# Mutational analysis of a minibinder against a KaiB family protein

The target is a circadian clock KaiB family protein from an unclassified Mesorhizobium.

Target sequence: MTRKLRADAPVRLRLYVAGDSPAMQTALECRHMILQRLGSRIEIEVIDILEDRHAARSAGILAAPTLSDDTQSPPRRLVGYLGAPEDVLGHFDLLGIGATS

Starting binder sequence: NKKEKFKKKIKKLVLAPAEDEDEGFFSDEAFEKLIQKFLKLLVKNFGNNPELYIEFIEEFAKFMEEYFGLDFYPEEILELVKDLAAEQ

Predicted starting complex, target first:
Amino acid sequence: MTRKLRADAPVRLRLYVAGDSPAMQTALECRHMILQRLGSRIEIEVIDILEDRHAARSAGILAAPTLSDDTQSPPRRLVGYLGAPEDVLGHFDLLGIGATS
Amino acid sequence: NKKEKFKKKIKKLVLAPAEDEDEGFFSDEAFEKLIQKFLKLLVKNFGNNPELYIEFIEEFAKFMEEYFGLDFYPEEILELVKDLAAEQ
């Protein structure tokens, strides 16, 4: 049985990045659009693996950008181009959360 | 010329999922499978030449960036291949 989603418990994702390449910029823009869409229902922590290599190594991150739900076992992740927020949200089963018509 | 043949193998390995991926990103399962295939191939062909690992990891990363826009961290991948080699 899946855990209930509570209105006061945001979904927590981590976006692992390194440097400032176009792929990182696209991923950060995707994060921004998701945050605008879902508001307080989601938090996306940005982890710069050049500054926190132990966190990335402990999580098994080999490449950036990687968007990850590390609260699951095993973690649910997308690795690569994150330029399509709808596809990203679909992968994490978040399309119905916070959507407005 | 062994190096050049192996670089062609790396490119072929990367291109197989590129032909099948429509969305430009990997699921965790597909990504892990690709990484494990590459690491096993590297140890198999160059396990006695670990000084060459970084060169081939960088070539793999170059193809992955070209076809998928990923930036790999060669030092982290180097640690994984060393661990795999030690398990042999």

All structures and binding effects described here are computed predictions that only experiments could confirm.

## 1. Tyr73Ile

The Tyr73Ile mutant ranks higher than the starting design and becomes the reference. Ile73, in a binder loop, rests against target Ile49 and forms a backbone hydrogen bond with target Leu62. A branched aliphatic side chain plausibly suits this hydrophobic patch, although the starting design cannot be placed reliably on the target, so there are no earlier contacts to compare.

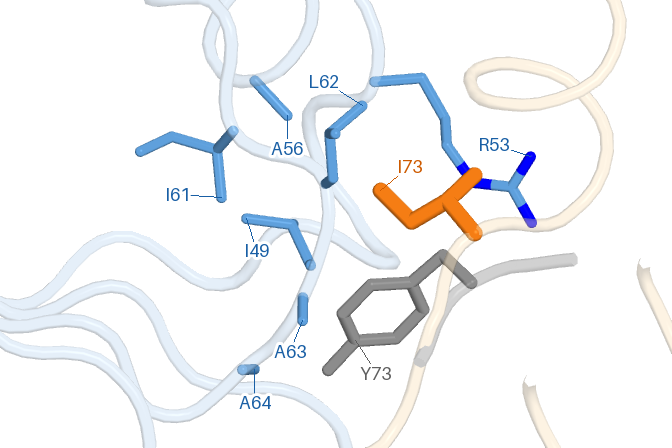
Tyr73Ile near target Ile49, Ile61 and Leu62, with the old side chain in gray, the new one in orange and target residues in blue. In every panel, a dashed line is a polar contact in that particular model; the description keeps to bonds found in a majority of the models.

## 2. Gly69Met and Phe72Ile

Together, the loop mutations Gly69Met and Phe72Ile rank higher than the reference, and both are kept. Gly69 only grazes the target, whereas Met69 packs against target Ala23. Ile72 gives up the packing of Phe72 on target Ala63, but its neighbors gain contacts: binder Leu70 with target Ala64, and binder Ile73 with target Ile61 and Leu62. The loop appears to fit more closely, though neither mutation can be credited alone.

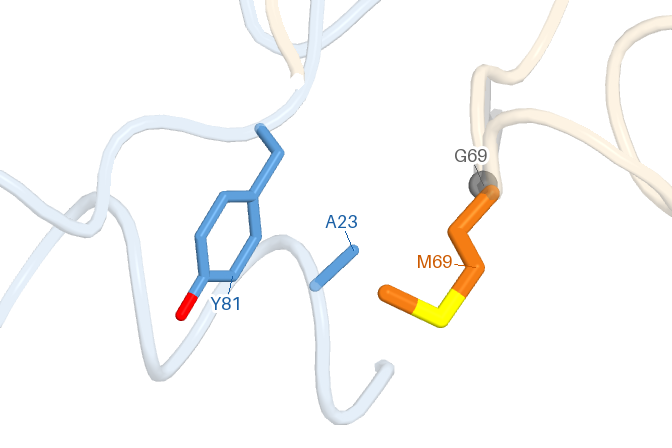
Gly69Met beside target Ala23 and Tyr81.

## 3. Leu70Ala

Leu70Ala ranks higher and is carried forward. Leu70 lies against target Ala63, Ala64, Val79 and Gly80, a surface that alanine hardly reaches. Elsewhere, binder Phe68 gains a backbone hydrogen bond with target Tyr81, and binder Phe25 shifts from target Gly80 to Leu82. The smaller side chain may let the adjacent backbone settle against the target.

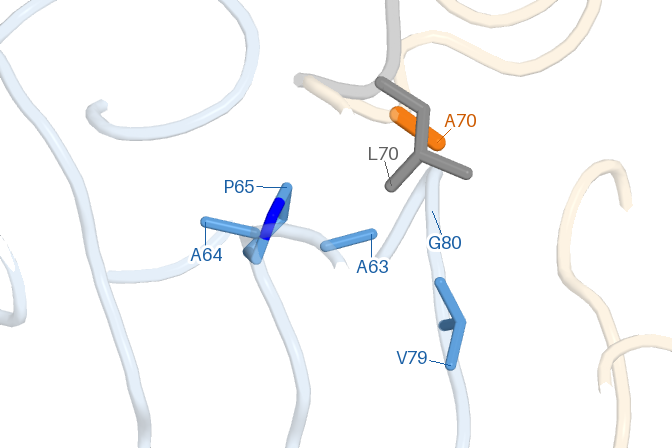
Leu70Ala with target Ala63, Ala64, Val79 and Gly80.

## 4. Phe31Tyr, Ile72Leu and Glu76Lys

The mutant combining Phe31Tyr, Ile72Leu and Glu76Lys ranks far lower, so the reference stands. Tyr31, in the binder's second helix, retains contact with target Leu62, Ala63 and Val79, and residue 72 remains peripheral. In the fourth helix, Lys76 reaches target Leu62 but replaces a salt bridge to target Arg57 with a like-charge pairing. Binder Gly24 also loses its backbone hydrogen bond to target Tyr81, and binder Phe25 leaves target Leu82. Repulsion is a likely contributor, but the three effects are not separated.

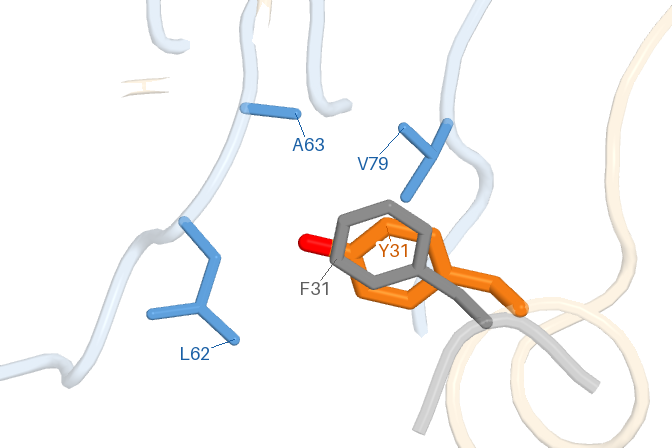
Phe31Tyr with target Leu62, Ala63 and Val79.

## 5. Glu76Leu

With Glu76Leu alone, the design ranks lower and the mutation is dropped. Leucine packs against target Leu62, while the glutamate's packing and salt bridge with target Arg57 disappear. The new hydrophobic contact apparently does not compensate for the charge pair, consistent with the Lys76 mutant.

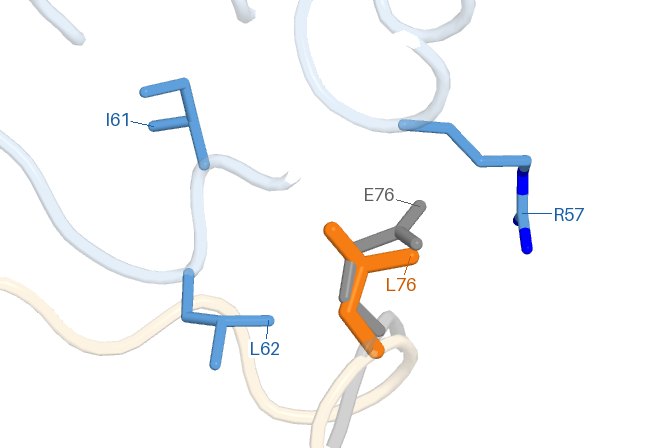
Glu76Leu near target Arg57, Ile61 and Leu62.

## 6. Glu23Asp, Phe26Gly and Ala70Met

Introducing Glu23Asp, Phe26Gly and Ala70Met gives a mutant that ranks lower, and none is retained. The shorter Asp23 loses the faint contacts of Glu23 with target Tyr81 and Asp87. Gly26, in the binder's strand, keeps its backbone hydrogen bond to target Val79, and Met70 meets target Ala63, Val79 and Gly80. However, backbone hydrogen bonds are lost between binder Asp28 and target Arg77 and between binder Phe68 and target Tyr81. Either a more flexible strand or renewed bulk at position 70 could contribute.

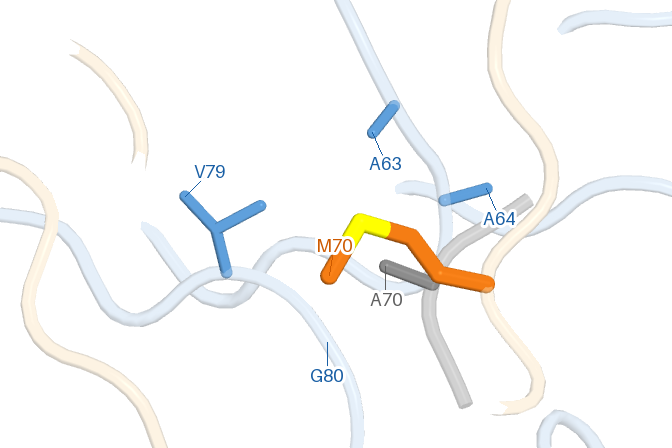
Ala70Met with target Ala63, Val79 and Gly80.

## 7. Phe25Ser

Phe25Ser ranks about level with the reference, which is unchanged. From the binder's strand, Phe25 contacts target Leu78, Leu82 and Asp87, whereas serine only brushes target Leu78, Val79 and Tyr81. The lost packing has no evident cost, suggesting that the ring is dispensable in this background.

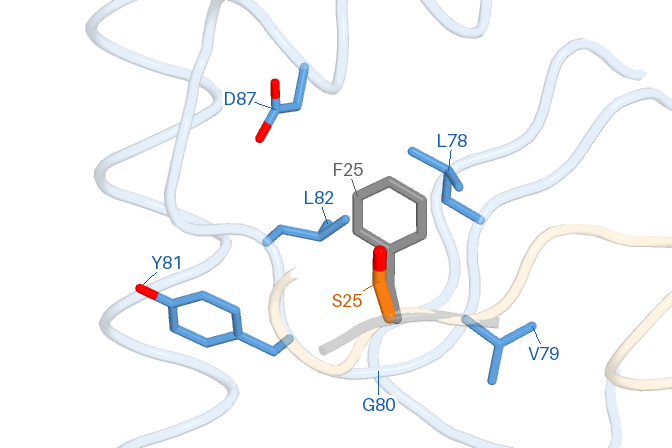
Phe25Ser among target Leu78, Tyr81, Leu82 and Asp87.

## 8. Ile73Tyr

The reversion Ile73Tyr ranks far lower, and isoleucine stays. Tyrosine preserves the packing with target Ile49, Leu62 and Ala63 and the backbone bond to Leu62. It even adds a contact with target Ala18 and a hydrogen bond to the backbone of target Ala64, while binder Met69 reaches target Pro22. Against these gains, residue 73 no longer packs against target Ile61, nor binder Asp71 against target Met24. In agreement with the first mutant, shape seems to matter more here than added contacts.

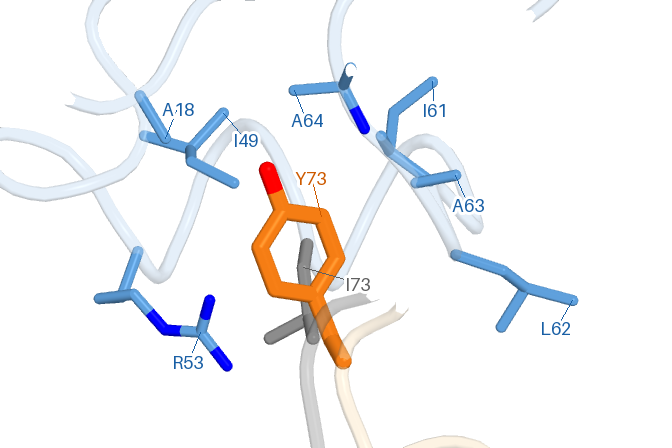
Ile73Tyr with target Ala18, Ile49, Ile61, Leu62 and Ala64.

## 9. Phe26Leu

Phe26Leu leaves the ranking essentially unchanged and is not adopted at this step. Both residues bond to target Val79 through the backbone, which probably explains the tolerance for a different side chain. The backbone hydrogen bond from binder Gly24 to target Tyr81 is lost without apparent penalty.

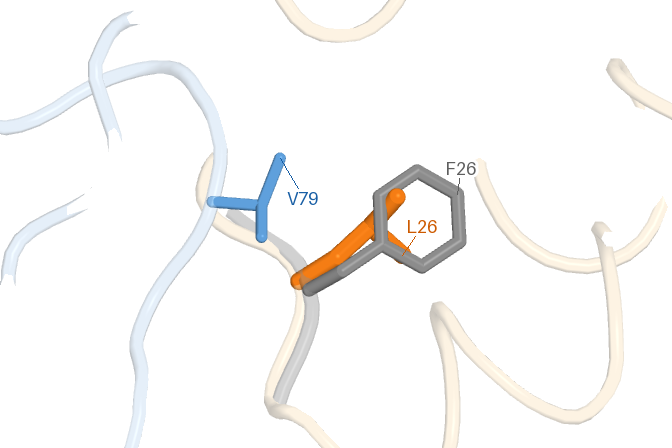
Phe26Leu beside target Val79.

## 10. Ala70Met

On its own, Ala70Met ranks lower, so the reference keeps alanine. Methionine adds packing against target Val79 and Gly80, but binder Phe68 again loses its backbone hydrogen bond to target Tyr81. That bond is present with Ala70 and absent with both leucine and methionine, supporting the inference that bulk here holds the neighboring backbone away from the target.

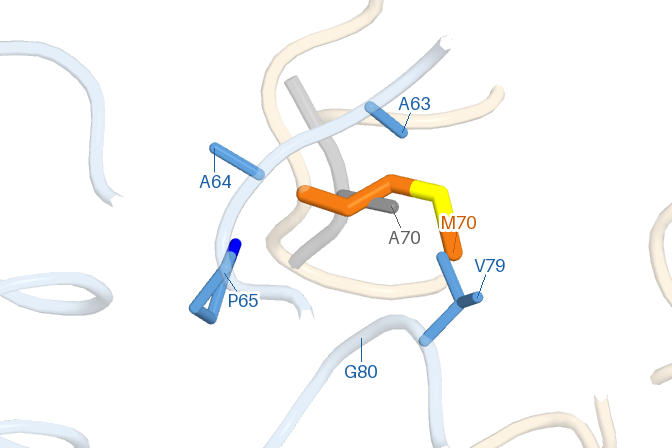
Ala70Met near target Ala64, Val79 and Gly80.

## 11. Glu23Lys, Phe26Leu and Asp28Asn

The combination of Glu23Lys, Phe26Leu and Asp28Asn ranks higher and becomes the reference. Lys23 packs against target Asp87, placing a positive loop residue near an acid that Glu23 scarcely contacts. Asn28, in the second helix, keeps the packing and backbone bond with target Arg77 and adds a hydrogen bond to the backbone of target Pro75. Leu26 maintains the backbone pairing with target Val79. Because Phe26Leu alone is neutral, the gain more plausibly involves the other two mutations, whose shares are unresolved.

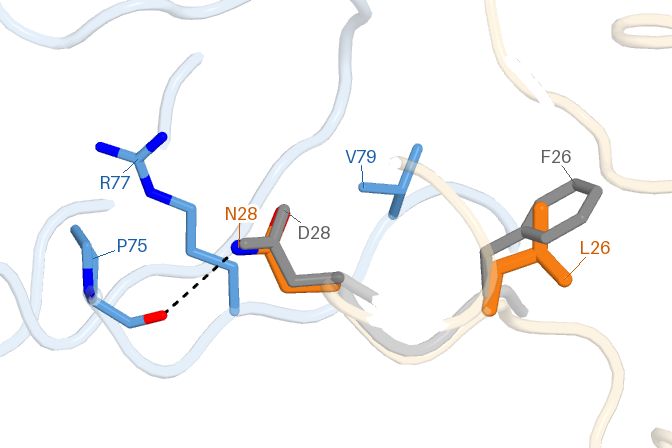
Asp28Asn and Phe26Leu with target Pro75, Arg77 and Val79.

## 12. Phe25Trp

The Phe25Trp mutant ranks on a par with the reference and is set aside. Tryptophan stays on target Leu78 but exchanges target Leu82 and Asp87 for Tyr81 and His91. Since serine is also neutral, position 25 appears to accept very different sizes.

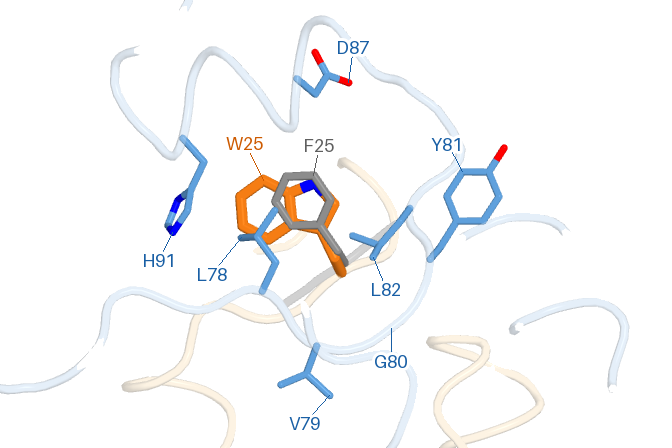
Phe25Trp among target Leu78, Tyr81, Leu82, Asp87 and His91.

## 13. Gly24Arg, Met69Ile and Leu80Phe

With Gly24Arg, Met69Ile and Leu80Phe, the design ranks far lower, and all three are discarded. Arg24 keeps the backbone bond to target Tyr81 and adds packing against it. Ile69 contacts target Ala23 and Tyr81 as methionine does, and Phe80, in the fourth helix, remains on target Leu62. Binder Phe25 moves from target Leu82 to Gly80, and binder Asn28 loses its bond to target Pro75. These modest shifts do not clearly explain so large a drop or identify its source.

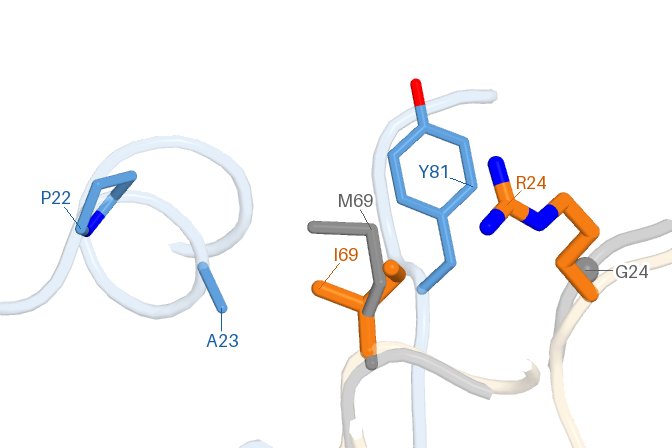
Met69Ile and Gly24Arg with target Pro22, Ala23 and Tyr81.

## 14. Ile72Tyr

Ile72Tyr ranks far lower, leaving the reference in place. Both side chains make only glancing contact with target Leu62 and Ala63, so direct contacts do not account for the result. Binder Asp71 gains a hydrogen bond to target Ser21, while binder Ile77 comes away from target Leu62 and binder Asn28 loses its bond to target Pro75. An aromatic ring may disturb how the loop sits, which would also fit the earlier gain when Phe72 is replaced alongside Gly69.

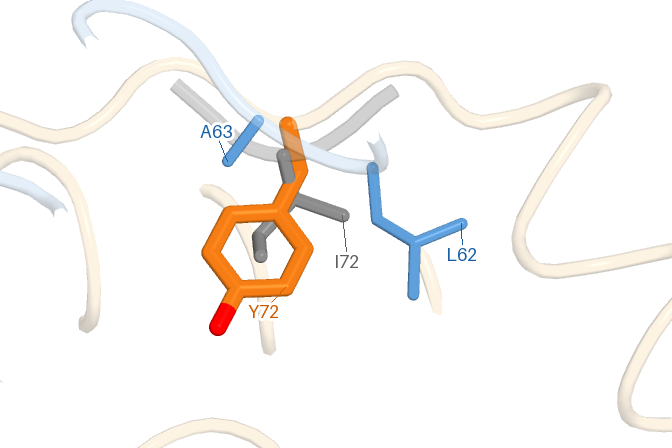
Ile72Tyr near target Leu62 and Ala63.

## 15. Phe25Ser and Phe68Gly

Pairing Phe25Ser with Phe68Gly yields a mutant that ranks far lower and is not kept. Ser25 contacts target Leu78 and Leu82, but Gly68 hardly reaches target Tyr81, whose backbone hydrogen bonds switch from binder residues 24 and 68 to 25 and 69. Binder Asp71 gains a bond to target Ser21, while binder Lys23 and Asn28 lose their links to target Asp87 and Pro75, respectively. Phe25Ser is neutral in an earlier background, which points to Phe68Gly or the combination. Glycine may loosen the end of the binder's third helix.

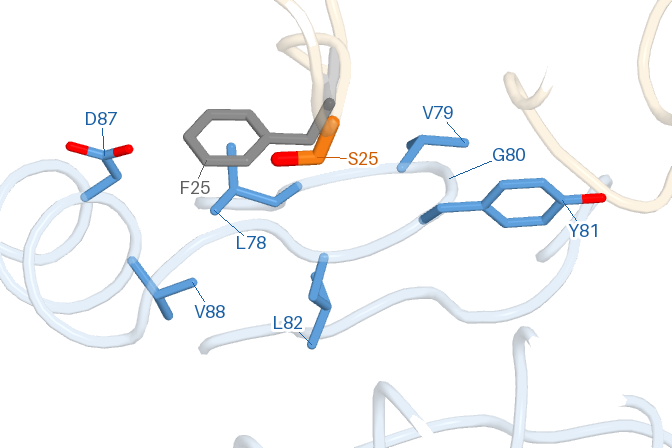
Phe25Ser with target Leu78, Tyr81 and Leu82.

## 16. Glu75Asn

Glu75Asn ranks about the same, and the reference retains glutamate. Glu75, in the fourth helix, only skims target Arg53, and asparagine makes no persistent target contact. Unlike the charge at neighboring position 76, this one seems to contribute little.

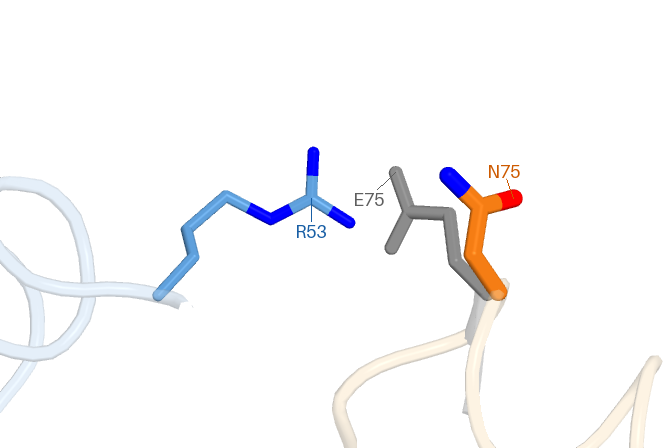
Glu75Asn near target Arg53.

## Final design and interface preferences

The best design is mutant 11, which carries Glu23Lys, Phe26Leu, Asp28Asn, Gly69Met, Leu70Ala, Phe72Ile and Tyr73Ile. It ranks far higher than the starting design, and its interface is predicted with confidence.

Final binder sequence: NKKEKFKKKIKKLVLAPAEDEDKGFLSNEAFEKLIQKFLKLLVKNFGNNPELYIEFIEEFAKFMEEYFMADIIPEEILELVKDLAAEQ

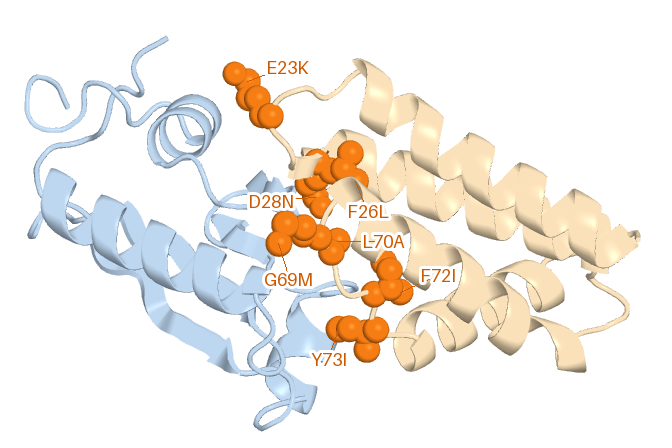
The final complex, with the target in pale blue, the binder in pale orange and side chains that differ from the start as orange spheres.

The predictions favor a binder that covers the target's hydrophobic patch at Ile49, Ile61, Leu62 and Ala63. Isoleucine at binder position 73 is the best-supported choice there, with binder Phe31, Ile35, Ile77 and Leu80 adding nonpolar contacts around target Leu62. Beside the patch, an acidic residue at binder position 76 is favored opposite target Arg57.

Backbone hydrogen bonds carry much of the remaining modelled interface: binder Gly24 and Phe68 pair with target Tyr81, binder Leu26 with target Val79, binder Asn28 with target Arg77, and binder Asp71 with target Ala64. A small residue at binder position 70 appears to permit the Phe68 bond. Binder Lys23, Asn28, Met69 and Ile72 are favored as members of combinations, while positions 25, 26 and 75 tolerate the single substitutions tested.

The predictions disfavor tyrosine at binder position 72 or 73, bulk at 70 and loss of the acid at 76. Glycine at 26 or 68 also warrants caution, though each is tested only alongside other mutations. Against this target, extra side-chain contacts do not by themselves improve predicted binding, particularly when they come at the expense of loop fit or the salt bridge.